Q: The target is an ArsR family DNA-binding transcriptional regulator from Lewinellaceae: MLPNDQNHPPDPDDRRLNIDSEQLRRAVSLLRALNHDLRRDIIELLKSEGKITVTDIFVSLRIEQSVASQHLAILRKAEIVISERDGKYIFYSLDREKLEKIVDFIANLQN

The starting design is a 93-residue minibinder: DDDIWDLIYELAKNATKLFKRFISSGNPDKEILRLFKELIKLAAQLYRKSLERRKNSPESREKREEWAELAEELEEIFAEVLEEEEEEEEEED

Structure prediction before any mutation:
Amino acid sequence: MLPNDQNHPPDPDDRRLNIDSEQLRRAVSLLRALNHDLRRDIIELLKSEGKITVTDIFVSLRIEQSVASQHLAILRKAEIVISERDGKYIFYSLDREKLEKIVDFIANLQN
Amino acid sequence: DDDIWDLIYELAKNATKLFKRFISSGNPDKEILRLFKELIKLAAQLYRKSLERRKNSPESREKREEWAELAEELEEIFAEVLEEEEEEEEEED
Repeated sequence: MLPNDQNHPPDPDDRRLNIDSEQLRRAVSLLRALNHDLRRDIIELLKSEGKITVTDIFVSLRIEQSVASQHLAILRKAEIVISERDGKYIFYSLDREKLEKIVDFIANLQN
Repeated sequence: DDDIWDLIYELAKNATKLFKRFISSGNPDKEILRLFKELIKLAAQLYRKSLERRKNSPESREKREEWAELAEELEEIFAEVLEEEEEEEEEED
């Protein structure tokens, strides 16, 4: 004999159709952080080079250290890059796990 | 290995589908509507820029076909949005 029915349909109230606006704001903030030519150049560099230092970034892009640091801070706050300390150097790389979580969030909502 | 720009494409595609369902559900929350419009617009712009860099790649034909389908959906949505935005200007990057 099966146990009692534990499947409850979602409430048809339109308030129950709401979308988690915090996750949407996070996705928008991520895309805004990518909406700058220099930050896209940093992303392409990290994609091709992997884990590199801020020095590697500003030398490769021929920009000032302060400019690279400012844009990396924007990317890190948007959770697009991650910083890791290895000895006395700080390395940056793409945070693929968090990017994939945002994509999965949107994909799951369409069901 | 997934390209970050392909993740952006998936985001745009799924957000477009979800947005169309959300619009069909009646009176959508205005803030959520604004967030969807901005999300889809940004994702489409960013993905288009990535395709320009990869126009000659071996996989570009399949991705171009997927983009063309998404662009048609986005054109329908943006036509409605652009009519509204002619009354409100929020086109700054």

How does it sit?

A: All structures and binding effects here are computed, not measured. Two binder helices lie against a largely helical site. On the first, I4, L7, L11 and L18 meet target residues including I43, L99, V103 and L109. On the second, L35, L39, L42 and L46 cover the target's L24, V28, L31 and L34. Charged residues line the edges.

Q: What does L39R do, in the second helix?

A: It is predicted to be strongly deleterious. The leucine packs against the target's A27, V28 and L31, while the arginine variant has no reliable pose. This nonpolar patch probably cannot accommodate a long, charged side chain.

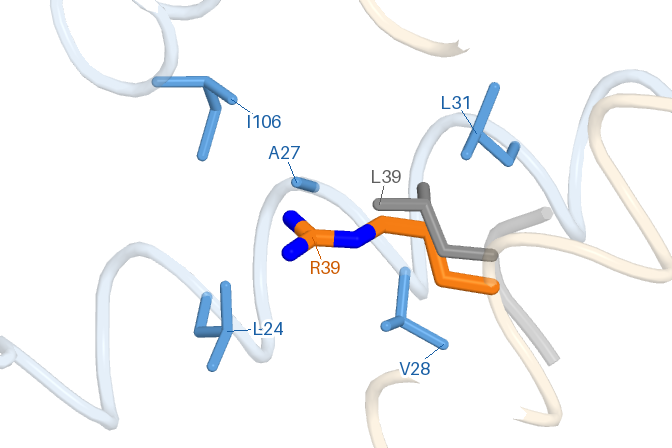
L39R, with the old side chain in gray, the new in orange, and target residues including A27, V28 and L31 in blue. Dashes in these pictures mark polar contacts in a single prediction; the description keeps to bonds found in a majority of the models.

Q: And D1S, at the N-terminus?

A: This mutation is computed to be favorable, and the design becomes the parent. The aspartate's salt bridge to the target's R96 goes, and serine makes no lasting contact. Elsewhere, binder N14 leaves target A107, and binder R34 is no longer near the like-charged target R32. Less repulsion might help, but the contacts offer no clear explanation.

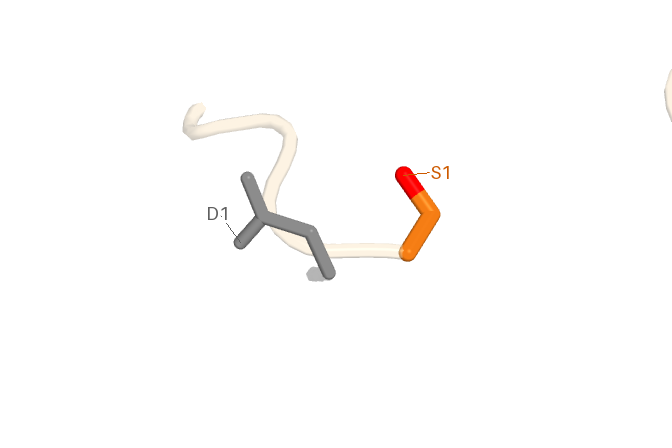
D1S, with the old binder overlaid on the new pose and no target residue close enough to show.

Q: What about shortening a side chain with E38D?

A: That is predicted to destabilize the complex, so E38 stays. Both acids touch the target's V28 and form a salt bridge with its R32, which leaves the loss unexplained by contacts. Aspartate's weaker preference for helices may contribute.

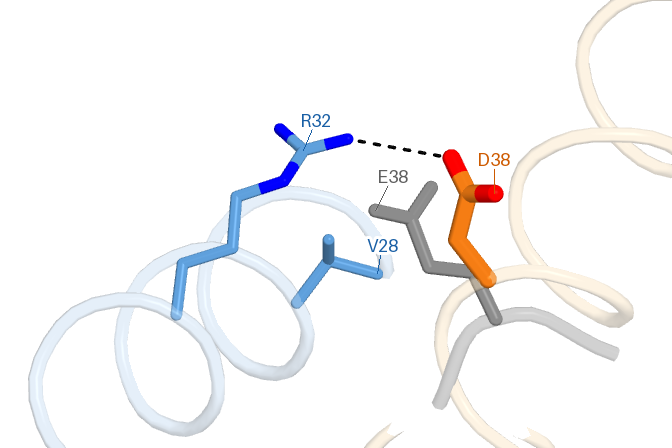
E38D beside target V28 and R32.

Q: How does R53Y fare, farther along that helix?

A: It is predicted to be beneficial and joins D1S in the parent. Arginine forms a salt bridge with the target's D41 and rests against E44. Tyrosine keeps the E44 contact, adds packing on target R40, and hydrogen-bonds to D41 and the backbone of R40 and D41. A ring with a hydroxyl seems to suit this polar edge by offering both packing and hydrogen bonding.

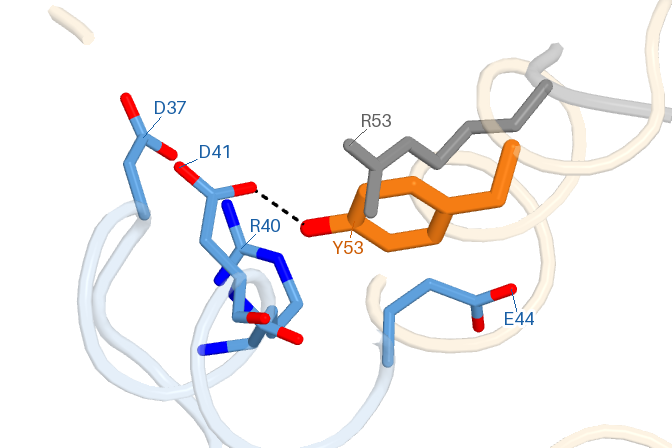
R53Y with target D37, R40, D41 and E44.

Q: What happens with K49G?

A: It is computed to be highly unfavorable, and the lysine stays. K49 packs against the target's R40 despite their like charges, whereas glycine hardly reaches it. Other contacts shift too, with binder L7 losing target L99. The lost packing and glycine's tendency to loosen helices probably outweigh any relief of repulsion.

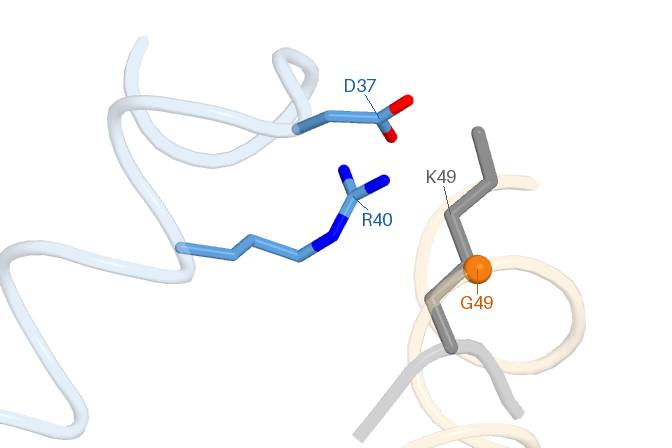
K49G near target D37 and R40.

Q: And I4K, in the first helix?

A: The prediction is a large destabilization of the complex. The parent's isoleucine nestles against the target's I43 and L99, but with lysine no dependable binding pose emerges. Placing a charge among these hydrophobic residues is the likely cost.

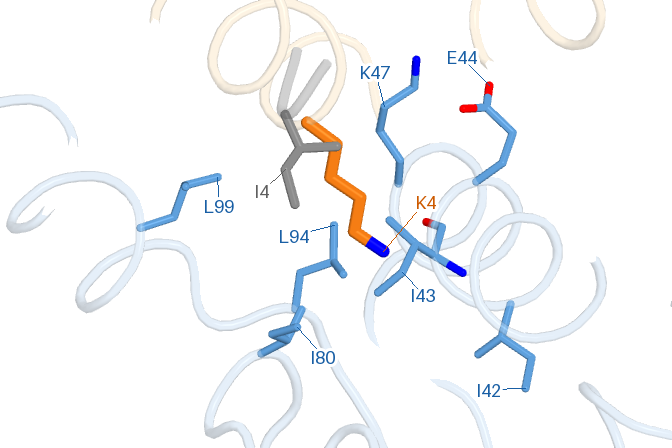
I4K overlaid on the parent's pose, with target residues including I43, I80 and L99.

Q: What does L11E do?

A: It is predicted to be deleterious, so the parent keeps L11. Leucine sits among the target's L31, I102, V103 and I106. Glutamate gives these up and touches target F105 instead, while binder R21 loses its hydrogen bond to the backbone of target Q110. A carboxylate presumably fits poorly in so oily a pocket.

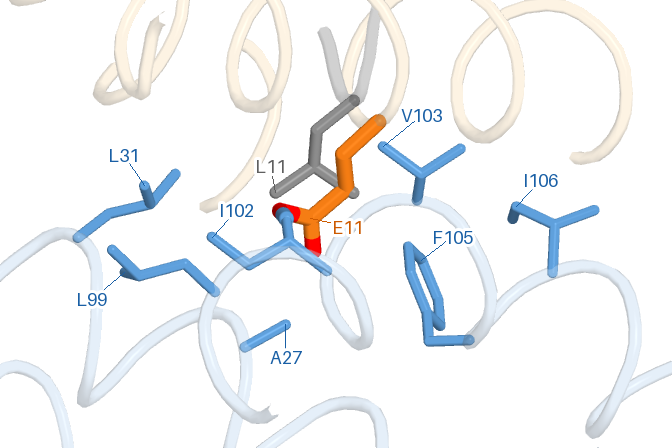
L11E among target residues including L31, I102, V103, F105 and I106.

Q: What about adding a hydroxyl with F22Y?

A: That is predicted to be neutral and is not carried forward. Phenylalanine contacts the target's L17 and I19, and tyrosine retains only I19. The hydroxyl finds no target partner, but the remaining ring contact appears sufficient.

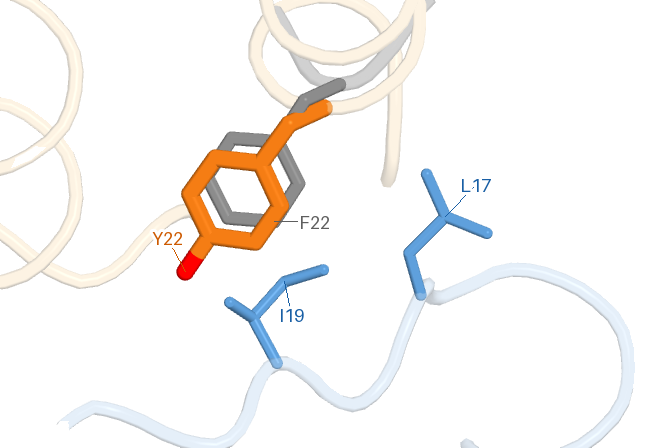
F22Y beside target L17 and I19.

Q: How does I32N compare with the parent?

A: It is computed to make little difference, and I32 remains. Isoleucine packs on the target's I19, S21 and L24. Asparagine still touches L24 and hydrogen-bonds to S21 and the I19 backbone. These bonds may compensate for the lost packing.

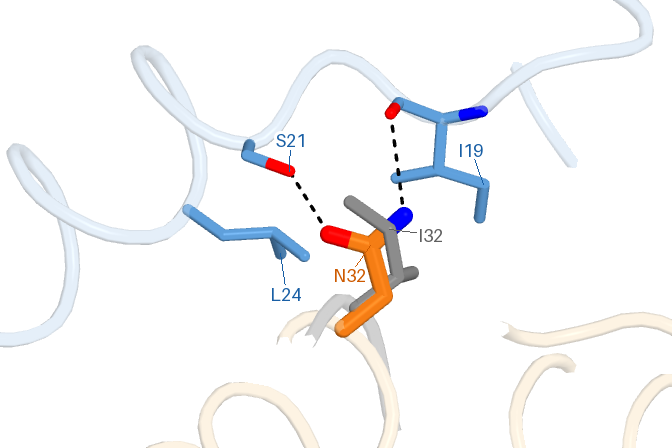
I32N with target I19, S21 and L24.

Q: And I8V?

A: The predicted effect is neutral, leaving the parent unchanged. Isoleucine only grazes the target's L31, L34 and L99 in the parent, and valine does the same. Removing one carbon therefore seems to sacrifice little.

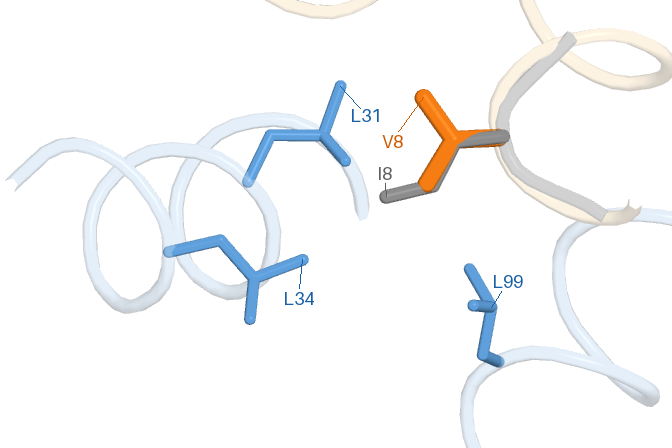
I8V near target L31, L34 and L99.

Q: What comes of N14S?

A: Predicted stability stays about the same, and the mutation is not kept. Asparagine packs against and hydrogen-bonds to the target's Q110, while serine only brushes Q110 and I106. That hydrogen bond apparently adds little.

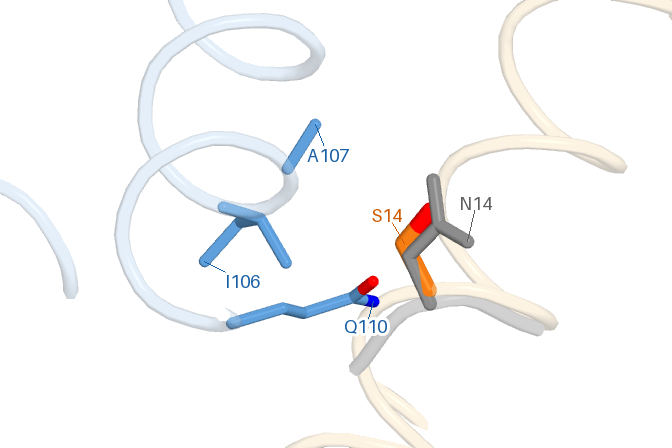
N14S with target I106, A107 and Q110.

Q: Back at binder position 38, what does E38T do?

A: It is predicted to be neutral, so glutamate stays. Threonine keeps the contact with the target's V28 but loses the salt bridge to R32. Since aspartate keeps that bridge and fares worse, charge pairing does not seem to decide this position. Helix preference alone is also a doubtful explanation, as threonine is a poor helix former too.

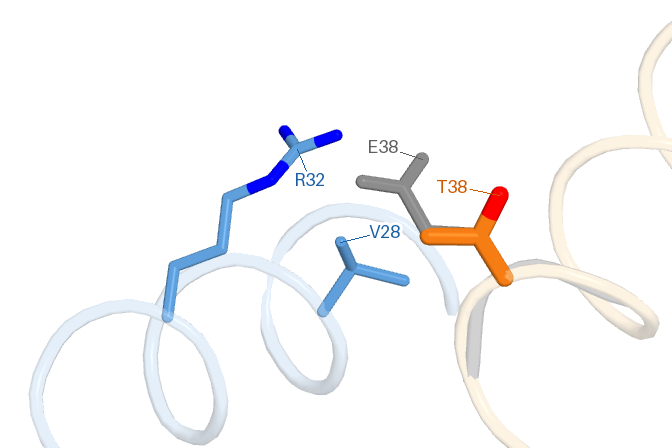
E38T beside target V28 and R32.

Q: What about D93E, at the C-terminus?

A: It is computed to have no appreciable effect and is not adopted. Neither acid holds a contact with the target, so the extra length probably has nothing to act on.

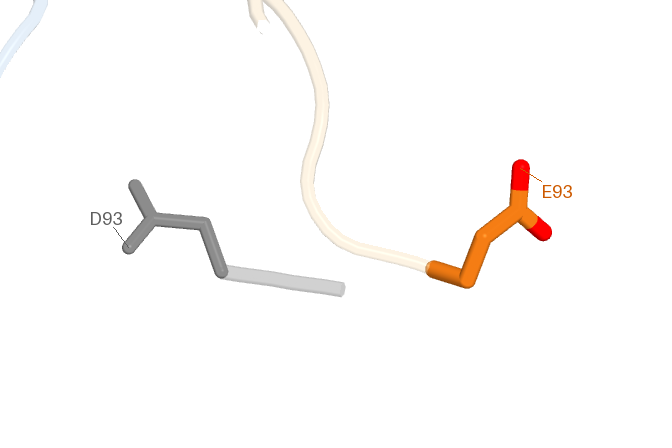
D93E, with the old binder overlaid on the new pose and no target residue within range.

Q: How does I4Q fare?

A: It is predicted to be severely deleterious, and I4 stays. As with lysine, a pose that has isoleucine against the target's I43 and L99 gives way to an uncertain one. Glutamine is uncharged, so the problem seems broader than charge: this site appears to need a hydrophobic side chain, perhaps a branched one.

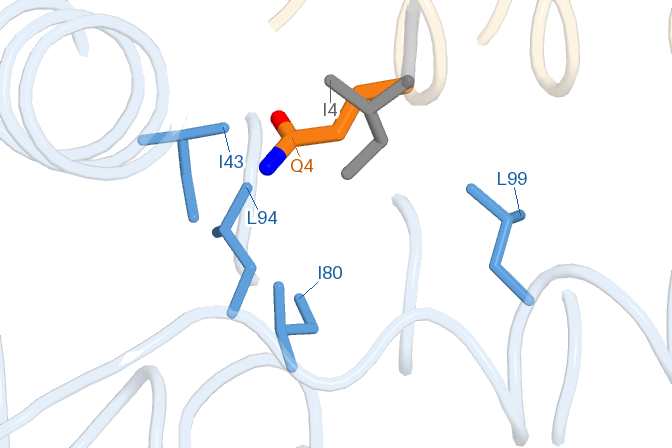
I4Q overlaid on the parent's pose, with target I43, I80, L94 and L99.

Q: And removing a charge with D93A?

A: This is predicted to be neutral, and the parent is unchanged. Alanine, like aspartate, makes no persistent target contact. Together with D93E, this suggests that neither length nor charge matters much here.

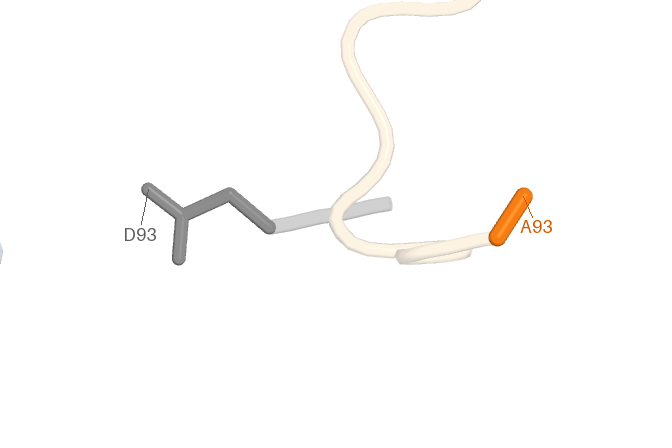
D93A, with the old binder overlaid on the new pose and no target residue nearby.

Q: What does N14D do?

A: Computed stability is essentially unchanged, and N14 is retained. Aspartate preserves both the packing and the hydrogen bond with the target's Q110. Serine does about as well without that bond, so the position seems tolerant of small polar residues.

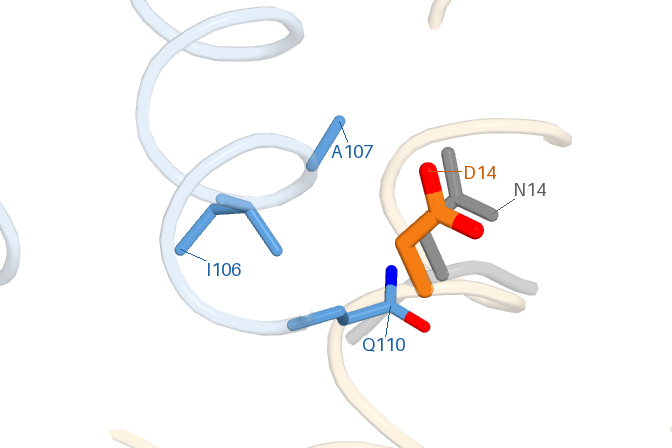
N14D with target I106, A107 and Q110.

Q: Which design is best overall?

A: The one carrying D1S+R53Y, predicted to be far more favorable than the start, with a confidently modelled interface.

Its sequence is: SDDIWDLIYELAKNATKLFKRFISSGNPDKEILRLFKELIKLAAQLYRKSLEYRKNSPESREKREEWAELAEELEEIFAEVLEEEEEEEEEED

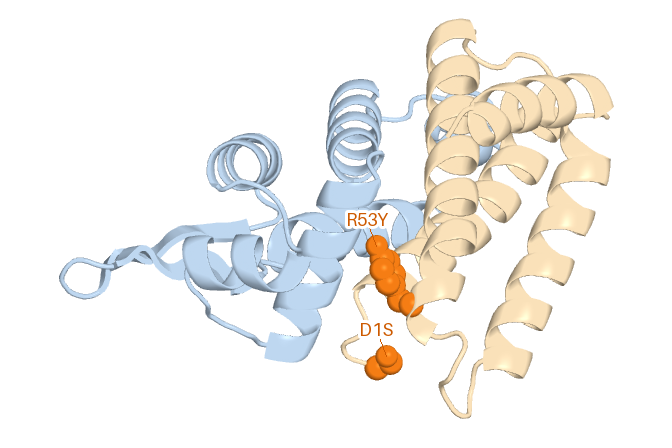
The final complex, with the target in pale blue, the binder in pale orange and the mutated side chains as orange spheres.

Q: What does this target want from a binder?

A: The predictions favor hydrophobic side chains at three binder positions: I4 against target I43 and L99, L11 against L31, I102, V103 and I106, and L39 against A27, V28 and L31. Binder W5, L7, L18, L35, L42 and L46 extend the modelled interface, though their contributions are untested.

At the polar edge near target R40 and D41, they favor lysine over glycine at binder position 49, and a tyrosine that both packs and hydrogen-bonds at 53. Serine is preferred to aspartate at position 1, and positions 8, 14, 22, 32 and 93 tolerate the substitutions tried.

The choices to avoid are lysine or glutamine at 4, glutamate at 11, aspartate at 38, arginine at 39 and glycine at 49. Salt bridges alone are a poor guide, since both mutations predicted to be beneficial give one up.